# Mutating a minibinder against a STAS/SEC14 domain protein

A phenylalanine projected from one helix of the target, among methionines and a tyrosine, into a largely hydrophobic site with charged residues along its edge. The target was a STAS/SEC14 domain-containing protein from Alphaproteobacteria, and the starting design was a four-helix minibinder of 79 residues.

Target sequence: MPIRWTFDRSTRLVTATATGPVGIDDFNGYLREVAAEGCVGYQTIFSFQAAGVELGLKEIAALSQQAKDRVRDDVSDGRIALIAASDAEREMGAYFMQRMGTQRPCQIFDSMEEARAWLGLPPDPPTASRD

Starting binder sequence: SLIEEMFEVYKEVRNAKDDKEEDKKSKKLIKLIEKWAKEDGMKKLSKEVKKVKKDKKALREFINRFFIVLAILIFILNL

In silico complex, binder last:
Amino acid sequence: MPIRWTFDRSTRLVTATATGPVGIDDFNGYLREVAAEGCVGYQTIFSFQAAGVELGLKEIAALSQQAKDRVRDDVSDGRIALIAASDAEREMGAYFMQRMGTQRPCQIFDSMEEARAWLGLPPDPPTASRD
Amino acid sequence: SLIEEMFEVYKEVRNAKDDKEEDKKSKKLIKLIEKWAKEDGMKKLSKEVKKVKKDKKALREFINRFFIVLAILIFILNL
Repeated sequence: MPIRWTFDRSTRLVTATATGPVGIDDFNGYLREVAAEGCVGYQTIFSFQAAGVELGLKEIAALSQQAKDRVRDDVSDGRIALIAASDAEREMGAYFMQRMGTQRPCQIFDSMEEARAWLGLPPDPPTASRD
Repeated sequence: SLIEEMFEVYKEVRNAKDDKEEDKKSKKLIKLIEKWAKEDGMKKLSKEVKKVKKDKKALREFINRFFIVLAILIFILNL
């Protein structure tokens, strides 16, 4: 599955990583799984550093219309931290977010460390041994 | 809008029938992206655009990542 994710109820955190080509069915499946686990509104780290996209403009337009048609209650949701592949992508994403507007607080980073810090989480433990 | 124009040219890039047409449309697209980046003072993006314009492989990769970022943000509107 191109979107792999885990959750932690104690911190109310979803951590997701998209790898390789992502289509509309992959994203909708991710949304259904998150909802089924009761994690809608959790803080989210979503990394697309290694992602591709298998969407045409028609699918993009449909998703945009779907978002417009949603009626969201005022339940405040956790922040969304996105992880991009480069500083140029981070700058680009920040610009898009400013122009599009989001209902949840959202910010884009180019590292997991900065994303976790913005969410108020401790640094991720190193996975590699250090000599 | 300029962003809508960029999407229309991206469609032409994706529908190009051969590498020559793809290169021509990609050059058109990168000029629009450069214009957009300059109008809003996006200095790092403008520098990246100037660099990738010189290399066909880098140009294609940049365009793909540009629209990946945009598509991901559209997904996020559903979160």

All structures and binding outcomes described here were computed, not measured.

In the starting model, binder helix 4 lay against that phenylalanine, F96, and reached across to target F27, F48 and L63. Binder helices 2 and 3 met the target helix bearing D87, E91 and Y95, while helix 1 touched target L55 and L57. Each variant was built from, and compared with, the parent sequence, meaning the best design up to that point. Mutations always refer to the binder.

## L73E

The L73E variant was expected to bind on par with the parent sequence and was not kept. In helix 4, L73 had rested against target G93, F96 and M97. Glutamate preserved these contacts, reached target L82 and hydrogen-bonded to the M97 backbone, which may have offset the cost of placing a charge among hydrophobic residues.

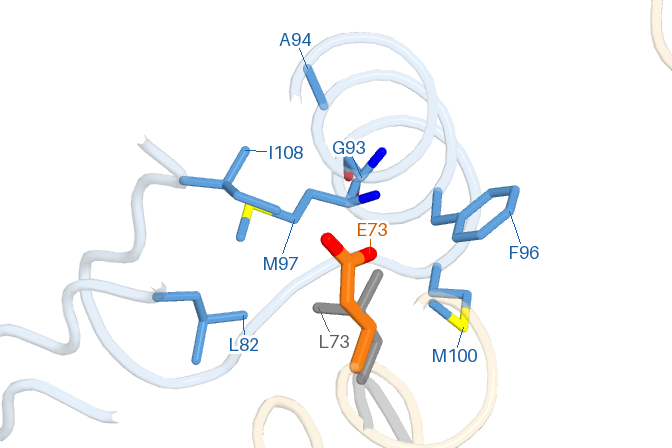
L73E near target L82, G93, F96 and M97, with the old side chain in gray, the new one in orange and target residues in blue. Each close-up shows one of several predicted models, with close polar atoms joined by dashes; some don't hold up in repeat predictions, and the text doesn't count them.

## N78L

With N78L, predicted affinity for the target was maintained. N78, in the binder's C-terminal tail, had made a backbone hydrogen bond to target R70. Leucine retained that bond and added contacts with target L31, Q66 and A67. The extra packing brought no evident benefit, and asparagine stayed.

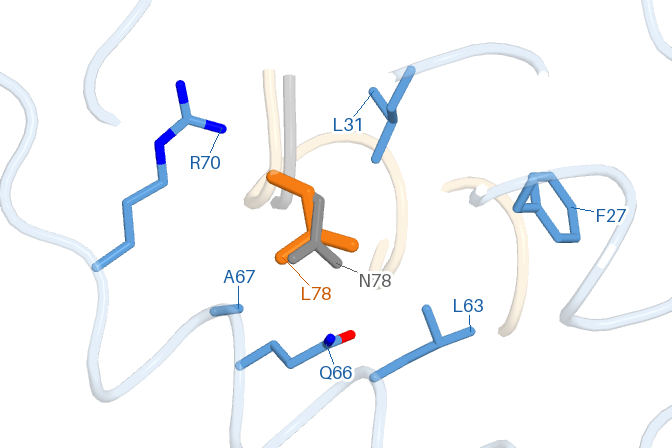
N78L beside target L31, Q66, A67 and R70.

## W36F

Given W36F, modelled binding stayed level. The helix 2 tryptophan had lain against target M92, Y95 and F96, whereas phenylalanine reached only Y95 and F96. A smaller ring thus seemed sufficient for this aromatic patch, although the mutation was not adopted.

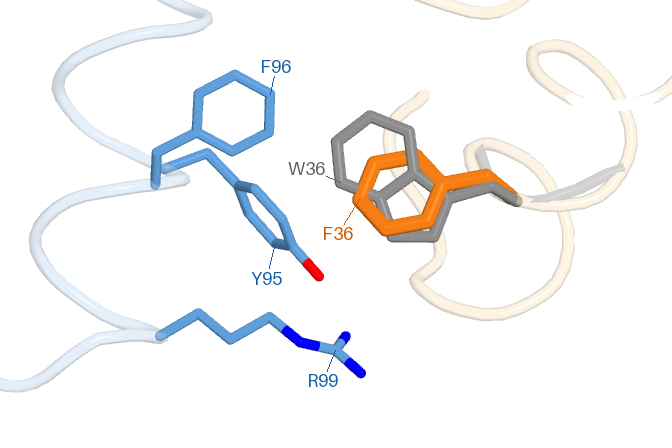
W36F near target Y95, F96 and R99, with the old binder superimposed on the new pose.

## L73F

Predicted engagement of the target by the L73F variant was unchanged, so leucine remained. The ring kept target F96 and M97 but exchanged G93 for M100 and T102. Nearby, binder F75 gained target F46, while binder I76 and L77 lost target I80 and M100, respectively. Together with L73E, this suggested a tolerant position.

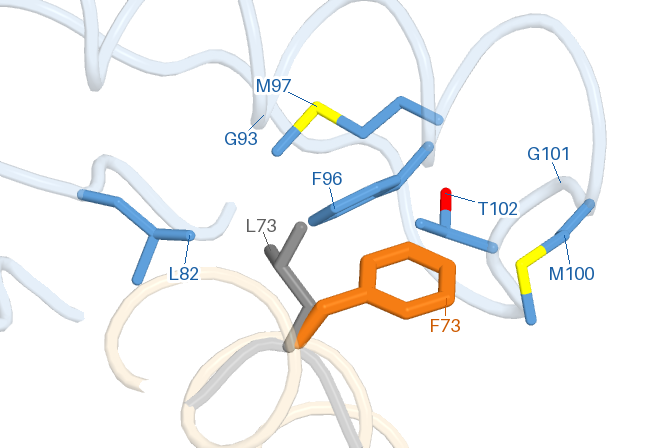
L73F among target F96, M97, M100 and T102.

## A71Y

The A71Y variant was expected to bind more strongly than the parent sequence, and replaced it. The helix 4 alanine had only grazed target V53, L55 and I60, whereas tyrosine packed against L55 and I60. The ring probably filled space beside these aliphatic side chains that a methyl group left empty. Elsewhere, binder I3 met target F96, binder M42 met target M92, and binder K43 gained a backbone hydrogen bond to target E91.

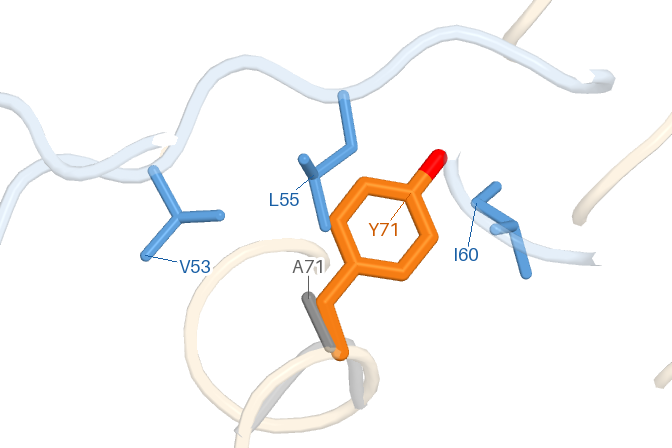
A71Y beside target V53, L55 and I60.

## D40T

With D40T, predicted affinity worsened sharply, and the variant was discarded. D40, in binder helix 2, had leaned on target Y95 and formed a salt bridge with target R99. Neutral threonine kept only the Y95 contact. The binder also shifted, losing the contacts of its R65 and V69 with target F48. The salt bridge may therefore have helped to position the wider interface.

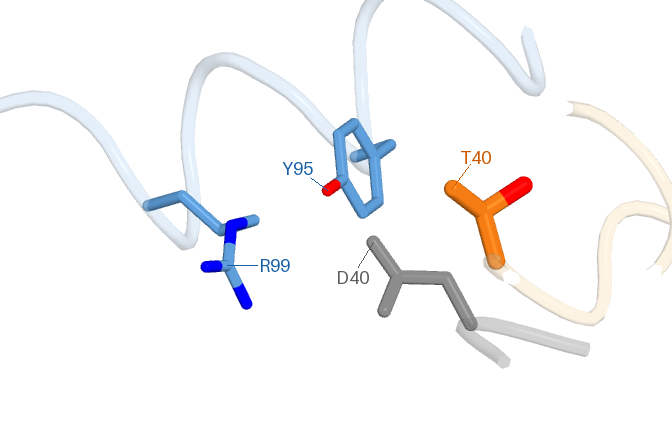
D40T next to target Y95 and R99.

## F75Y

Computed binding held steady after F75Y, which was not retained. In helix 4, F75 had sat among target F27, Y30, L31 and L63. Tyrosine kept F27 and L63, traded Y30 and L31 for I24, and hydrogen-bonded to target Q66. The gains and losses appeared to cancel.

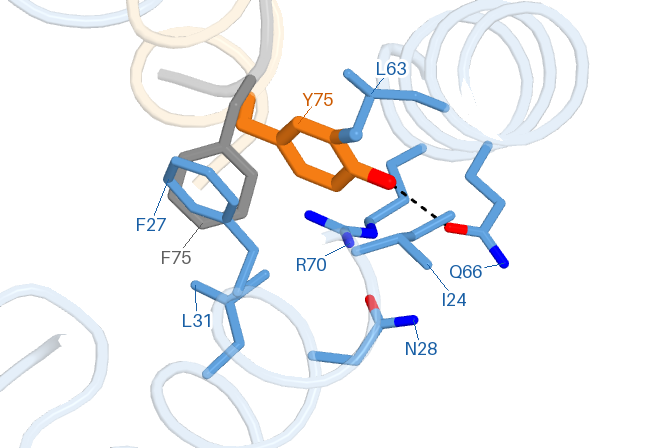
F75Y among target I24, F27, L31, L63 and Q66.

## R14D

Modelled engagement by the R14D variant persisted unchanged. In the parent sequence, this helix 1 arginine only brushed target L55, and aspartate packed against the same residue. Neither formed a salt bridge with the target, which may explain why reversing the charge mattered little. Arginine was kept.

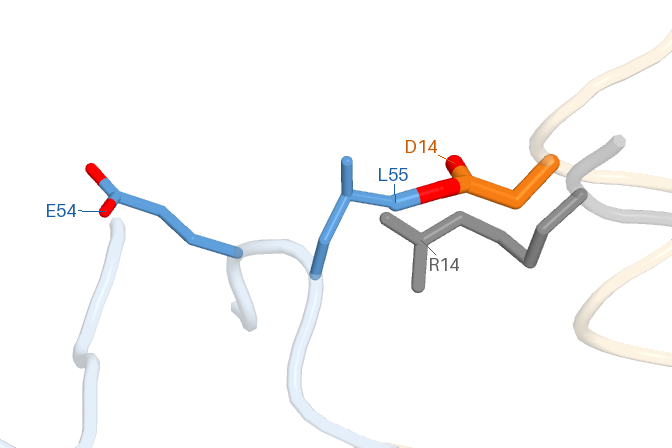
R14D near target E54 and L55.

## V69K

For V69K, binding was expected to be far weaker than that of the parent sequence, and the mutation was dropped. The helix 4 valine had fitted between target F48, E89 and M92. The variant could not be placed reliably on the target, so its contacts were unknown. A long, charged side chain was plausibly a poor match for this compact, mostly nonpolar space, despite the nearby glutamate.

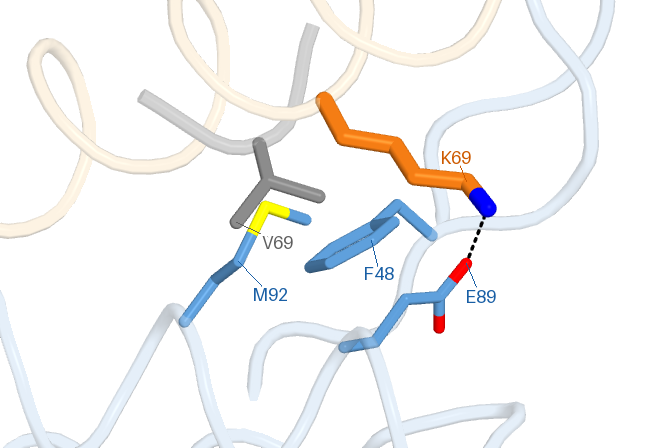
V69K with target F48, E89 and M92.

## L79M

L79M left predicted affinity about where it was and was not carried forward. Both leucine and methionine at the binder's last position touched target L31, consistent with an even exchange of similarly sized hydrophobic side chains.

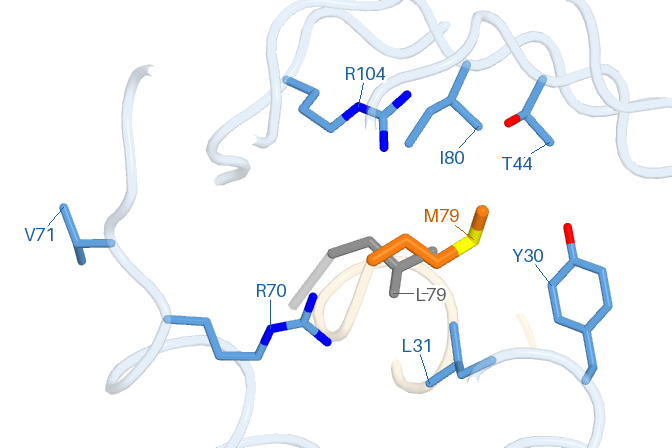
L79M near target L31, R70, I80 and R104.

## F66L

With F66L, modelled binding remained level. Leucine preserved the contact that this helix 4 phenylalanine had made with target M92, although binder I76 lost touch with target L82. An aromatic ring seemed unnecessary here, but the parent sequence was left as it was.

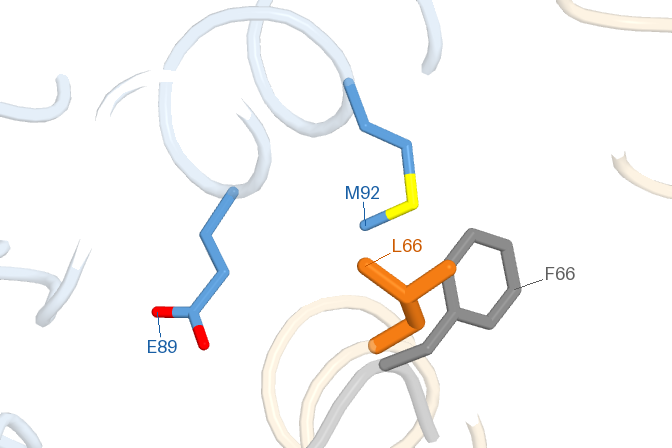
F66L beside target E89 and M92.

## K44E

The K44E variant was predicted to engage the target about as well as the parent sequence and was set aside. In helix 3, K44 had formed a salt bridge with target D87. Glutamate put a like charge there instead, yet kept the packing against target D87 and E91 and the backbone hydrogen bond to E91, and also touched target A88. This salt bridge apparently contributed little.

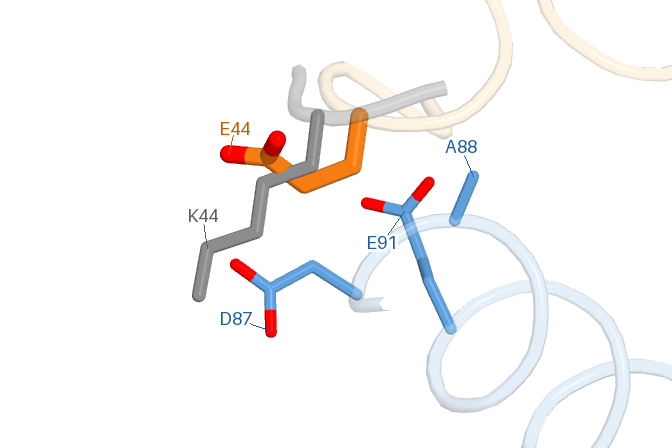
K44E next to target D87, A88 and E91.

## I68Q

Stronger binding was expected for the I68Q variant, which became the parent sequence. The helix 4 isoleucine had covered G52 and V53 in a target loop. Glutamine touched only V53, and binder N78 lost its contact with target A67. These contacts did not explain the improvement.

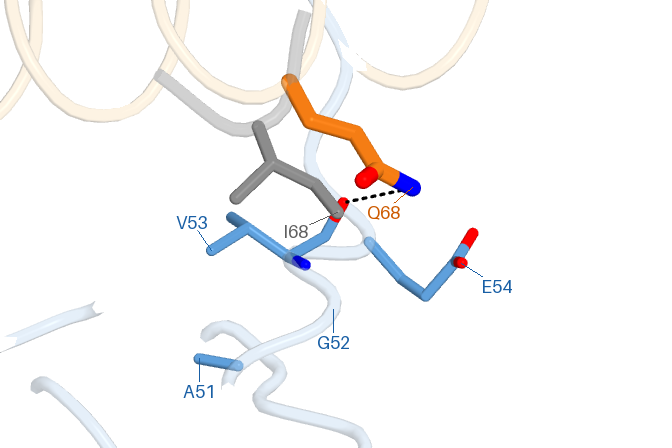
I68Q beside target A51, G52, V53 and E54.

## M42L

With M42L, predicted affinity worsened, and methionine was retained. From the loop between binder helices 2 and 3, M42 had reached target E91, M92 and Y95. Leucine lost M92, as did binder W36, while binder L73 exchanged target F96 for M92. The branched side chain may have fitted less well than flexible methionine, and a hydrogen bond gained between binder D40 and target Y95 evidently did not compensate.

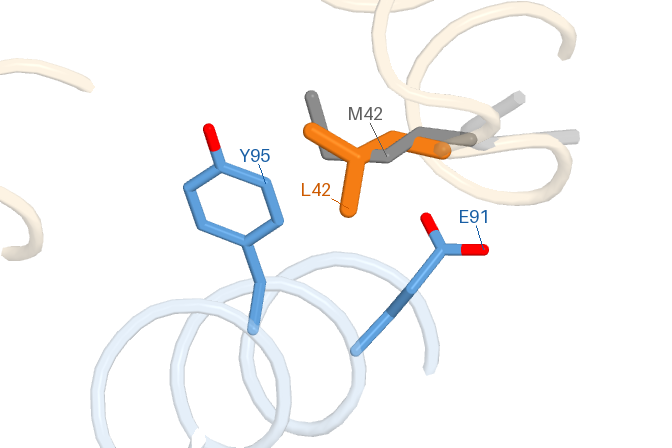
M42L near target E91 and Y95, with the old binder superimposed on the new pose.

## R65E

Given R65E, computed binding dropped steeply, and the variant was rejected. The helix 4 arginine had hydrogen-bonded to the backbone of target F48 and A51 and formed a salt bridge with target E89. Glutamate lost all of these and brought a negative charge close to E89. Both the repulsion and the inability of a carboxylate to donate hydrogen bonds probably contributed.

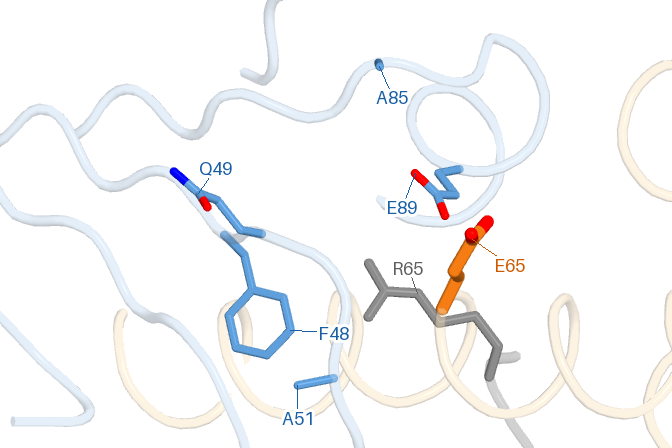
R65E among target F48, A51 and E89.

## Q68R+V69I

Predicted engagement waned greatly in the Q68R+V69I variant, and neither mutation was kept. Binder Q68 had contacted target V53, and binder V69 had nestled among target F48, E89 and M92. No dependable bound arrangement emerged for the variant. The larger side chains might have crowded this region, but the loss could not be assigned to either one.

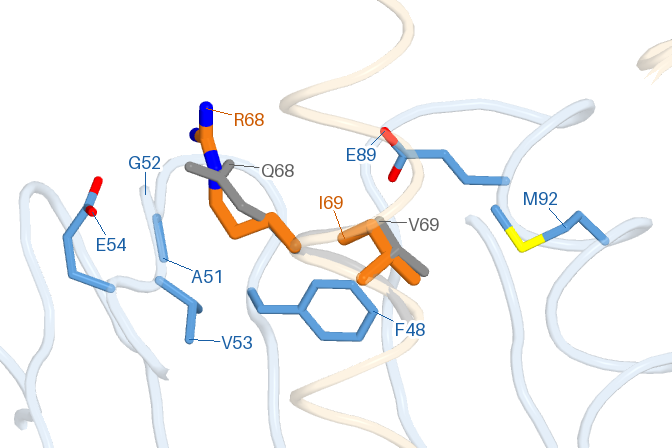
Q68R+V69I overlaid on the earlier design's pose, near target F48, V53, E89 and M92.

## F75I+L79P

The F75I+L79P variant was expected to bind more strongly than the parent sequence, and both mutations were carried forward. Isoleucine kept the phenylalanine's contacts with target F27 and L63 and exchanged L31 for I24. Proline barely reached target L31, against which leucine had packed. In helix 1, binder E4 gained target K68, and binder F7 gained target S64 and A67. A less bulky C-terminal end may have let that helix settle closer, although neither mutation was tested alone.

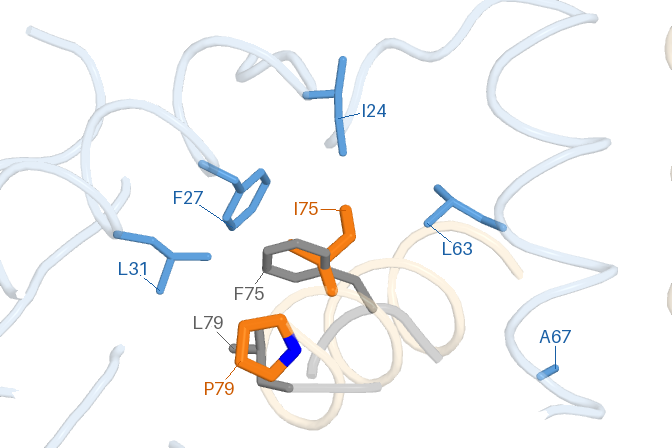
F75I+L79P near target I24, F27, L31 and L63.

## K11D+Q68L

With K11D+Q68L, predicted affinity was maintained, and the pair was not adopted. In helix 1, K11 had touched target I60 and A61, whereas aspartate contacted target L57 and hydrogen-bonded to its backbone. Q68 in this parent sequence lay against target G52 and V53 and hydrogen-bonded to the V53 backbone. Leucine gave up that bond but added target F48 and A51. The binder shifted, moving its F7 from target S64 and A67 to L57. Opposing effects of the two mutations could not be excluded.

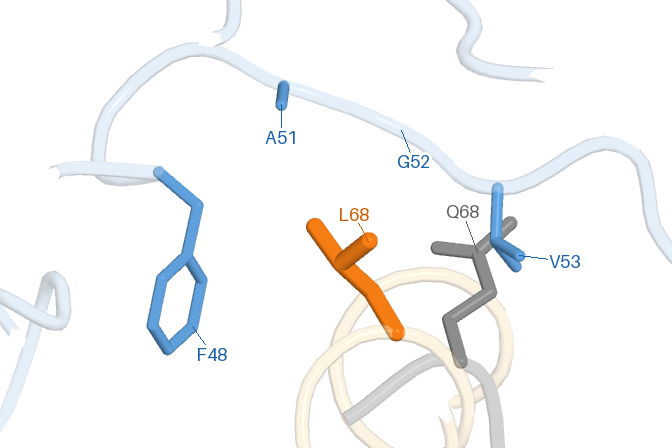
The Q68L mutation beside target F48, A51, G52 and V53.

## A71Y+I68Q+F75I+L79P

The best design overall carried A71Y+I68Q+F75I+L79P. It was predicted to bind far better than the starting design, and its interface was modelled with confidence.

Final binder sequence: SLIEEMFEVYKEVRNAKDDKEEDKKSKKLIKLIEKWAKEDGMKKLSKEVKKVKKDKKALREFINRFFQVLYILIIILNP

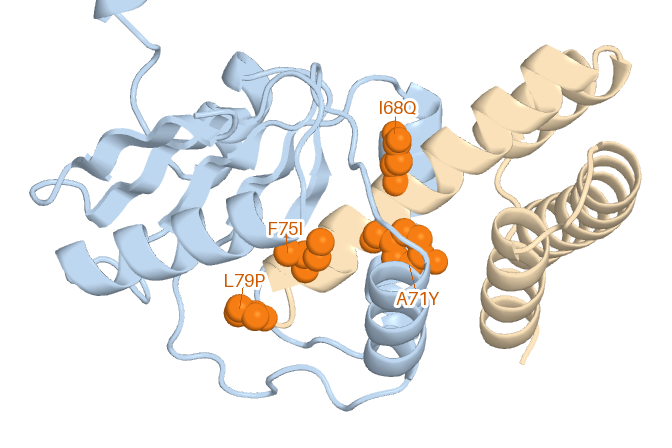
The final complex, with the target in pale blue, the binder in pale orange and side chains that differ from the start as orange spheres.

## What the predictions favored

The predictions favored a mostly hydrophobic binder helix 4 held in place by particular polar contacts. Compact V69 sat between target F48 and M92, and the large ring of Y71 covered target L55, I60 and L63, with a hydrogen bond to target S64 in the final model. Binder L70, I72, I74, I76 and L77 extended the nonpolar surface but were never varied. Glutamine was preferred to isoleucine at binder position 68, although leucine was tolerated alongside K11D. The smaller I75 and P79 were favored as a pair.

Around this core, the models favored arginine at binder position 65 for target E89 and the adjacent loop backbone, aspartate at 40 for target R99, and methionine at 42 for target M92 and Y95. Charge mattered little at binder positions 14 and 44, and positions 36, 66, 73 and 78 accepted the substitutions tried without predicted gain.

The changes to avoid, by these predictions, were reversing the charge at binder position 65, replacing the aspartate at 40 with threonine, placing lysine at 69, and combining Q68R with V69I. Leucine at 42 carried a smaller predicted penalty.